# Shaping a minibinder for a Rhynchospora helical protein

The binder covers a largely helical surface of its target, where nonpolar side chains lie among positively charged ones and neighbouring loops. The target is a Rhynchospora protein with a bifunctional inhibitor/plant lipid transfer protein/seed storage helical domain, and the sequence shown may be only one domain of it.

Target sequence: MSDESPERIRHKIPPGLKIPGAFKRLLVFCGPYIQAGGGEMEPNEFCCHGIKENMSPVICEFVPPFVEQIISMKKLVYVADKCGLPLAPGTKCGSYTVPPPLPSLGA

Starting minibinder, 73 residues: MSEEKLTLNDIILKLIEIIARALRNGRPISPEEYYEKLREYVANVVDDPDMEPDDRELLEEIKRFVAKLFGSQ

Modelled complex:
């Protein structure tokens, strides 16, 4: 019954391990745009502000596993792209790897 | 009213809980509702003198964000 209570979520955060500040900022500014459920949404300017301040190799290298339970790394990459900070193909962001671009004109 | 004192870490956990609940219910949270909740939580935040500098900077940024988003009445 209480498996998904706030106390269960807090228990999933490892003791003594802090949530990286960059994820705190992304969660604050972009939460609804990167939540694991629902469809992709074009981010607003406040989310893009958070993306521009925090999208770096560091954030993608240090994704805590519990974060991926509530946030979609695919959506984070989508949102970053829409905010003008596309991640290069092959970039790993947590468990997600940015796919190669679609075949373009020469096809 | 219900002035529950919150630290920055409490706010982050509450936001996580909002998203987790939305996922469990199959109804993603809208940006409007999410930011209203953030505004509510920030209104109850207290200064924690033991807060790390990075967290203090983030809290100040959140306050500016909320003020900008809702302050143009």
């Amino acid at each position: 019954m209480s498996d998904e209570s706030p106390e269960r979520i807090r228990h999933k955060i490892p003791p003594g391990l802090k949530i990286p500040g960059a994820f705190k900022r992304l969660l604050v500014f972009c939460g609804p745009y990167i939540q694991a459920g629902g469809g992709e949404m074009e981010p607003n300017e406040f989310c893009c502000h958070g993306i521009k301040e925090n999208m770096s190799p560091v954030i993608c290298e240090f994704v805590p596993p519990f974060v991926e339970q509530i946030i979609s790394m695919k959506k984070l990459v989508y949102v970053a792209d829409k905010c003008g900070l596309p991640l290069a193909p092959g970039t790993k962001c947590g468990s997600y790897t940015v796919p190669p671009p679609l075949p373009s004109l020469g096809a | 009213m219900s002035e529950e004192k919150l630290t920055l870490n409490d706010i982050i956990l509450k936001l996580i809980e909002i998203i987790a609940r939305a996922l469990r219910n199959g109804r993603p949270i809208s940006p409007e509702e999410y930011y209203e909740k953030l505004r509510e939580y920030v209104a109850n935040v207290v200064d924690d003198p033991d807060m790390e500098p990075d967290d203090r900077e983030l809290l100040e940024e959140i306050k500016r964000f909320v003020a900008k988003l809702f302050g143009s009445q």

The binder's three helices and a loop meet the target stretch from Lys24 to Gln35, along with flanking residues such as Phe46 and Ile70. All structures and binding effects here come from computation, not measurement. Each variant is compared with the parent sequence, meaning the best design so far, and every replacement is in the binder.

## 1. What does I16L do in the first helix?

Binder Ile16 rests against target Ile13, Leu27 and Ile70. The replacement is expected to enhance affinity, and this variant becomes the parent sequence. Leu16 keeps target Leu27 and Ile70 and reaches Ile9 and Phe23 in place of Ile13. Leucine branches farther from the backbone, which may suit this nonpolar pocket. Binder Glu57 also gains a salt bridge to target Lys52.

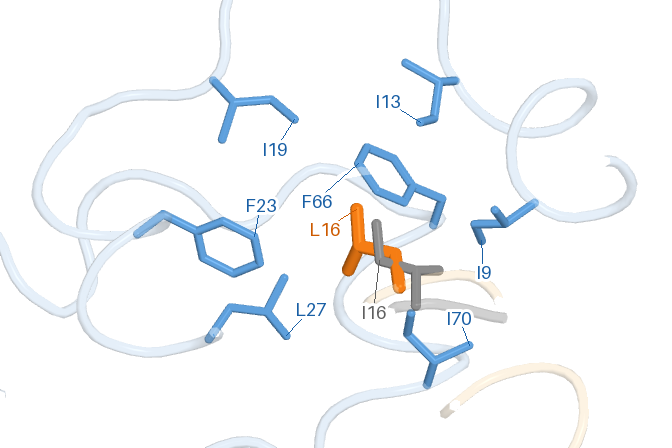
I16L beside target Ile9, Ile13, Phe23, Leu27 and Ile70, with the old side chain gray, the new one orange and target residues blue. These views use one predicted model apiece and draw its polar contacts as dashes; only those that persist from model to model count as bonds in the text.

## 2. How does D55L fare in the third helix?

Binder Asp55 forms a salt bridge with target Lys24. Predicted affinity falls with leucine here, so the parent sequence stays. Leu55 only grazes the lysine, and binder Leu58 loses its contact with it too. The likely cost is leaving a positive charge without its acidic partner.

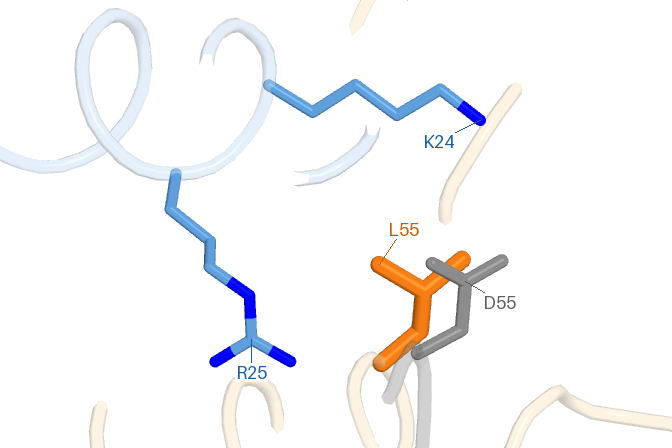
D55L near target Lys24 and Arg25.

## 3. What follows from I19L?

Binder Ile19, in the first helix, lies against target Gly31, Gln35 and Ile70. The variant is expected to leave affinity about the same and is not kept. Leu19 retains only Gly31, so the contacts alone do not explain the even result.

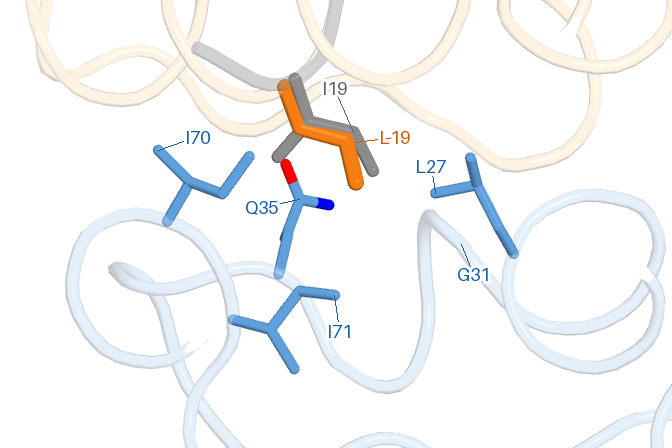
I19L among target Gly31, Gln35 and Ile70.

## 4. What does the larger side chain of A20L do?

Binder Ala20, also in the first helix, touches target Ile9. No real change in affinity is expected, and alanine stays. Leu20 adds target Ile70, but binder Arg24 moves close to the like charge of target Lys12, possibly offsetting the extra contact.

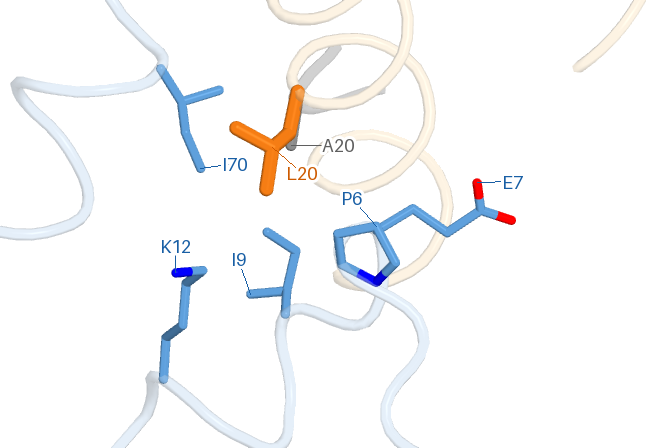
A20L with target Ile9, Lys12 and Ile70.

## 5. What happens when F65L removes a ring?

In the third helix, binder Phe65 meets target Phe29 and Phe46. Expected affinity holds steady, and the parent sequence stands. Leu65 reaches both rings, suggesting that nonpolar bulk serves here without being aromatic.

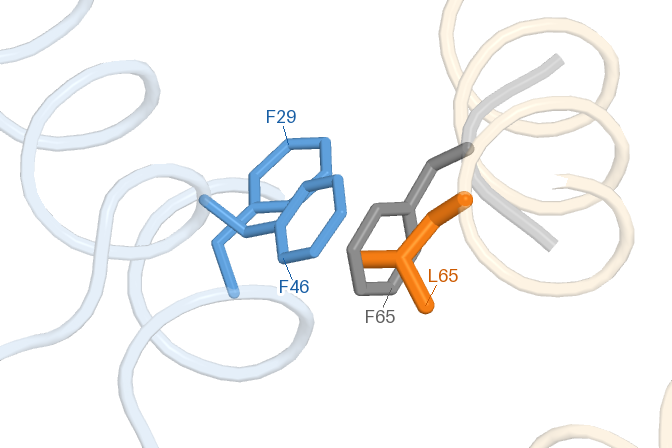
F65L against target Phe29 and Phe46.

## 6. How does N9Q affect the first helix?

Binder Asn9 hydrogen-bonds to target Lys24. Lengthening it to glutamine is expected to make little difference to affinity, so it is not adopted. Gln9 hardly meets the lysine, which implies that the hydrogen bond contributes little.

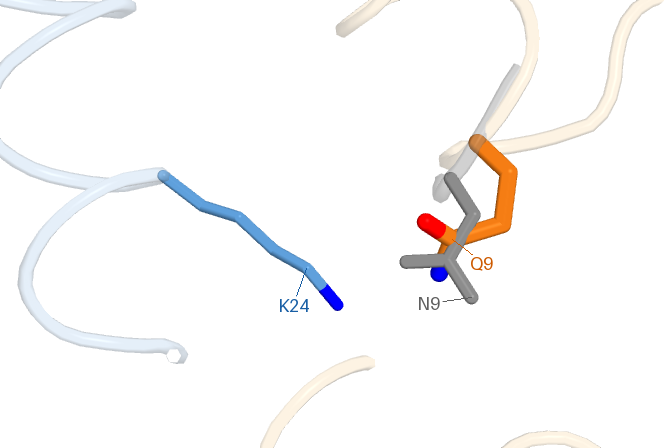
N9Q next to target Lys24.

## 7. What comes of adding a charge with I12R?

Binder Ile12, in the first helix, leans on target Lys24. This replacement is expected to reduce affinity and is dropped. Arg12 still touches the lysine but puts positive charge beside positive charge, so repulsion is a likely cause. Binder Leu15 also loses target Leu27, and binder Leu16 loses target Ile9.

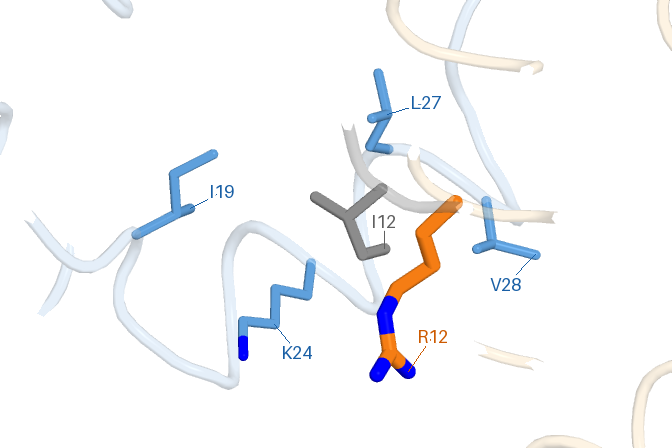
I12R beside target Lys24, Leu27 and Val28.

## 8. What does P31D do in the second helix?

Binder Pro31 sits against target Pro32, Tyr33 and Met41. Affinity is predicted to be much as before, and proline remains. Asp31 keeps Pro32 and Tyr33, hydrogen-bonds to the tyrosine and loses Met41. The polar gain may balance the nonpolar loss.

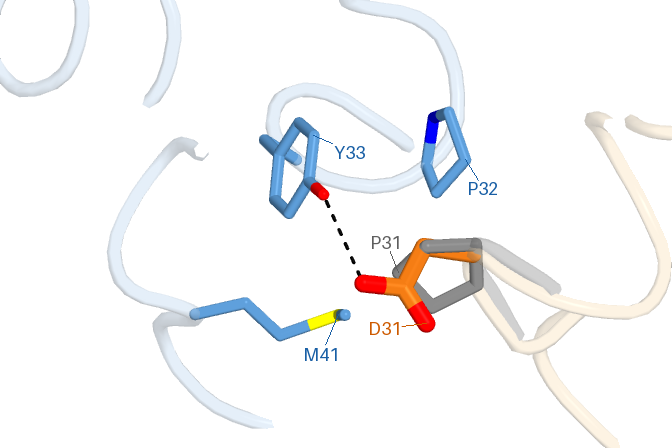
P31D with target Pro32, Tyr33 and Met41.

## 9. How does the interface respond to E61T?

Binder Glu61, in the third helix, forms a salt bridge with target Arg25 and touches Phe29. Threonine is expected to neither enhance nor reduce affinity appreciably, and it is set aside. Thr61 has no salt bridge and only brushes Phe29. This charge pair therefore seems more dispensable than the one at target Lys24.

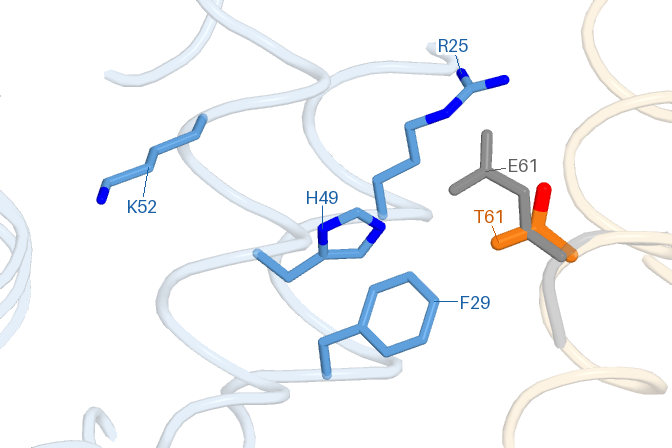
E61T near target Arg25, Phe29 and His49.

## 10. What does S30M bring to the loop?

Binder Ser30, just before the second helix, has only a faint contact with target Pro32. Expected affinity is essentially unchanged, so serine stays. Met30 merely skims target Pro32 and Met41, probably burying too little surface to matter.

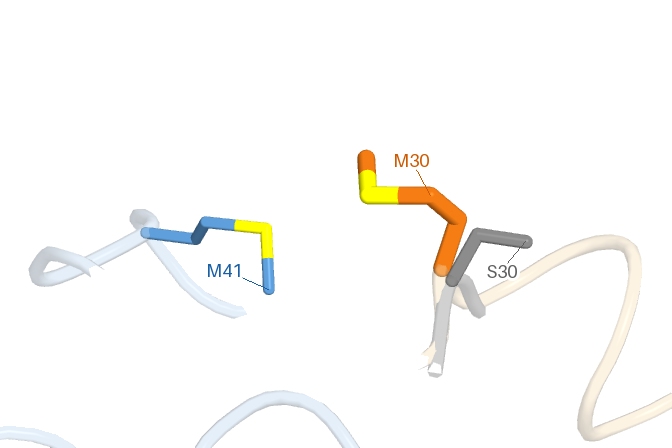
S30M close to target Met41.

## 11. What is the effect of Y34L?

Binder Tyr34, in the second helix, hydrogen-bonds to the backbone of target Leu27 and lies over Gly31 and Pro32. Leucine is expected to reduce affinity, and the parent sequence is retained. Leu34 touches only Pro32, and binder Leu16 loses target Ile9 and Phe23. Tyrosine probably matters for both its hydroxyl and a flat ring that can approach glycine closely.

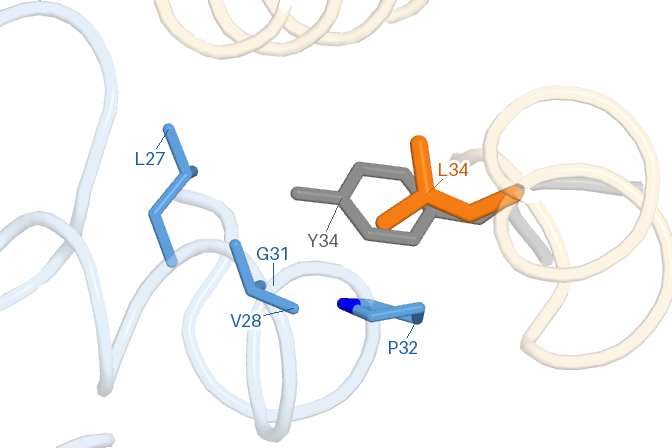
Y34L facing target Leu27, Gly31 and Pro32.

## 12. What does the added hydroxyl of F65Y do?

Binder Phe65 contacts target Phe29 and Phe46. The variant is expected to bind about as well as the parent sequence and is not carried forward. Tyr65 keeps both partners. Together with the leucine variant, this suggests that several bulky side chains can cover these rings.

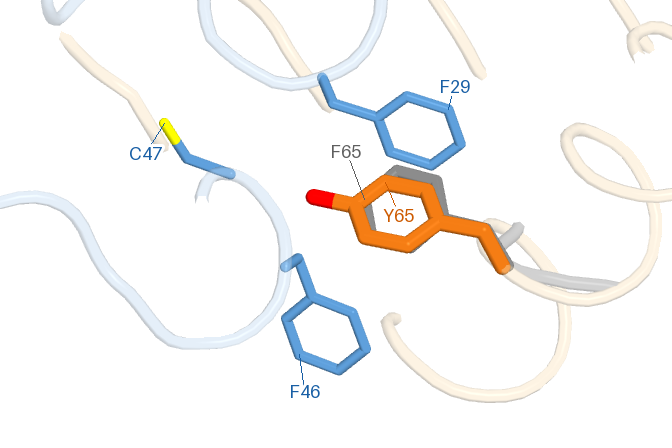
F65Y with target Phe29, Phe46 and Cys47.

## 13. Does removing a charge with E52Q matter?

Binder Glu52 lies in a loop with no lasting target contact. Predicted affinity stays level, and glutamate remains. Gln52 finds no steady partner either, so the target probably senses little of the change.

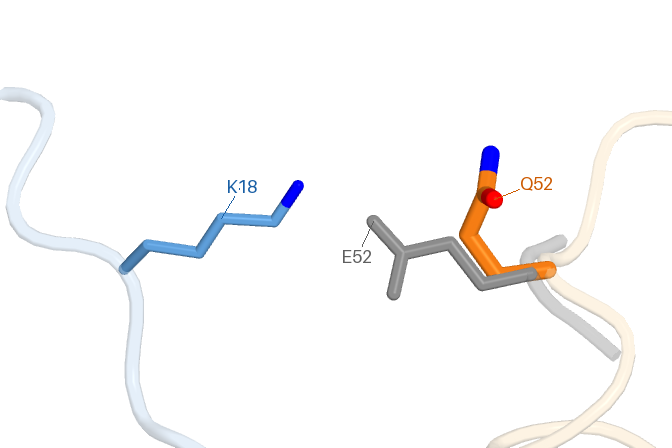
E52Q with target Lys18.

## 14. How does Y34V compare?

Binder Tyr34 covers target Gly31 and Pro32 and bonds to the Leu27 backbone. A reduction in affinity is expected, and valine is discarded. Like leucine, Val34 keeps only Pro32, and binder Leu16 again loses target Ile9 and Phe23. Binder Tyr35 also loses its hydrogen bond to the target Phe29 backbone. Tyr34 may help seat the wider interface, though neither variant separates the role of its ring from that of its hydroxyl.

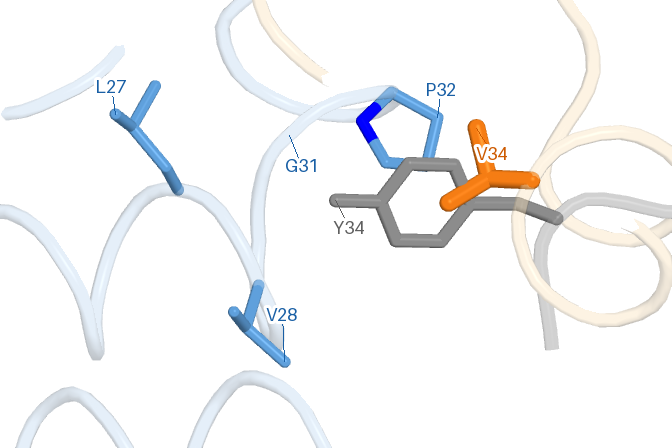
Y34V beside target Leu27, Gly31 and Pro32.

## 15. What happens when I62V trims a side chain?

Binder Ile62, in the third helix, rests on target Val28. The replacement is expected to have little effect on affinity and is not kept. Val62 still reaches Val28, so isoleucine's extra carbon appears unnecessary.

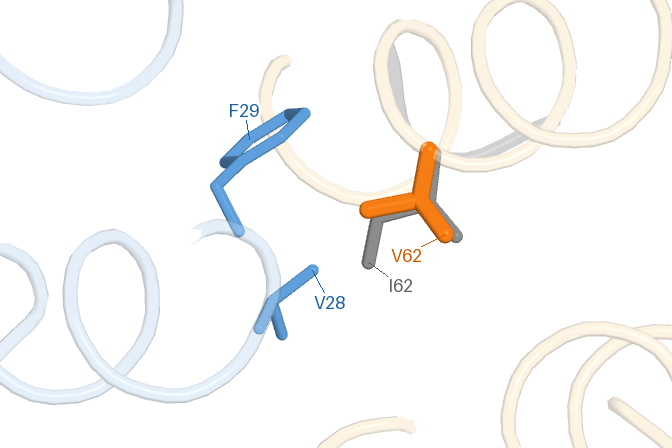
I62V against target Val28 and Phe29.

## 16. What does R24Q change in the first helix?

Binder Arg24 touches target Arg8, bringing like charges together. Expected affinity scarcely moves, and the parent sequence is unchanged. Gln24 removes the charge but also most of the contact, and the two effects may cancel.

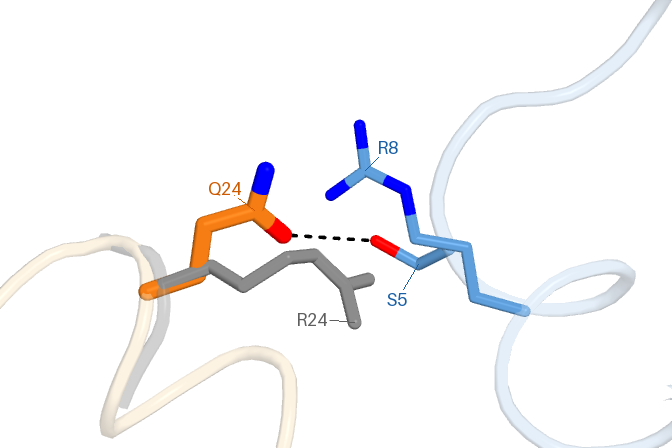
R24Q near target Ser5 and Arg8.

## 17. How does the loop take I29L?

Binder Ile29 makes a backbone hydrogen bond with target Gln35. Leucine is predicted to give similar affinity, so isoleucine stays. Leu29 preserves the bond, as is plausible for an interaction that does not use the binder's side chain.

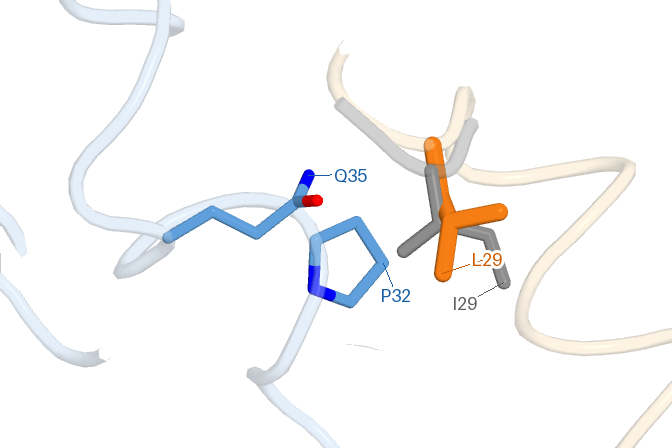
I29L with target Pro32 and Gln35.

## 18. What results from L23R?

Binder Leu23, late in the first helix, touches target Ala36 and Ile70. Arginine is expected to enhance affinity, and this variant becomes the parent sequence. Arg23 keeps Ala36, gives up Ile70 and forms no salt bridge, so its own contacts do not explain the gain.

The reason may be a shift along the helix: binder Glu17 now meets target Arg8, binder Ile19 meets target Ile71, and binder Ala20 meets target Ile70. Meanwhile, binder Leu16 loses target Ile70, and binder Pro28 leaves target Gly37 and Gly38.

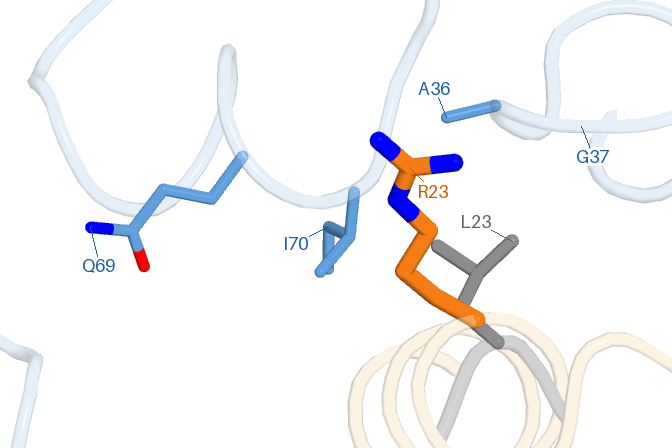
L23R among target Ala36, Gly37, Gln69 and Ile70.

## 19. What does I19L do alongside binder Arg23?

Binder Ile19 now contacts target Gly31, Gln35, Ile70 and Ile71. Once more, affinity is expected to stay about the same, and the replacement is not adopted. Leu19 keeps Gly31 and Ile70, while binder Leu16 picks up target Phe66 and Ile70. Neighbouring side chains may be making up for the lost contacts.

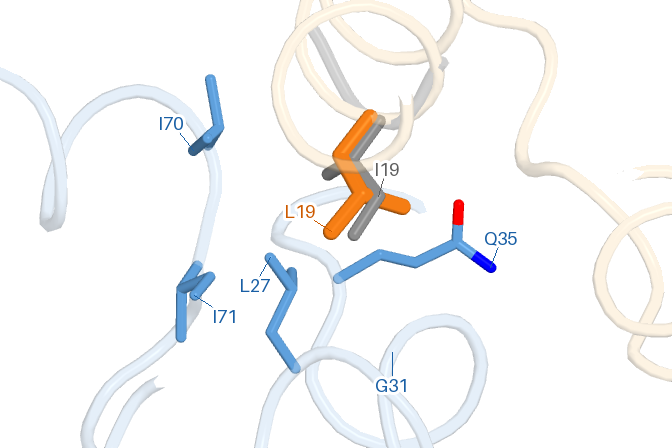
I19L beside target Gly31, Gln35, Ile70 and Ile71.

## Which design comes out ahead?

The best design carries I16L+L23R. It is expected to bind more strongly than the starting minibinder, and its interface is predicted with confidence.

Final sequence: MSEEKLTLNDIILKLLEIIARARRNGRPISPEEYYEKLREYVANVVDDPDMEPDDRELLEEIKRFVAKLFGSQ

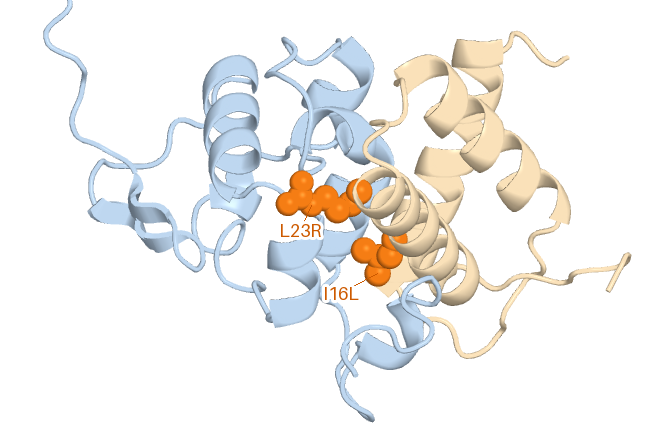
The whole final complex, with the target pale blue, the binder pale orange and the side chains that differ from the start as orange spheres.

## What does this target want from a binder?

The predictions favor nonpolar side chains along the binder's first helix, especially leucine at position 16, which reaches target Ile9, Phe23 and Leu27. They also favor arginine over leucine at binder position 23, beside target Ala36, for reasons that remain uncertain. At binder position 34 they favor tyrosine, which covers target Gly31 and Pro32 and bonds to the Leu27 backbone. Target Lys24 is best met by an acid at binder position 55 and a nonpolar side chain at position 12.

Other contacts allow more freedom. Binder position 19 accepts isoleucine or leucine, position 62 isoleucine or valine, and position 65 phenylalanine, tyrosine or leucine. The salt bridge from binder Glu57 to target Lys52 disappears in many variants with unchanged predicted affinity, so it seems a low priority. The changes to avoid, by these predictions, are adding positive charge beside target Lys24, removing that lysine's acidic partner, and exchanging binder Tyr34 for a smaller aliphatic residue.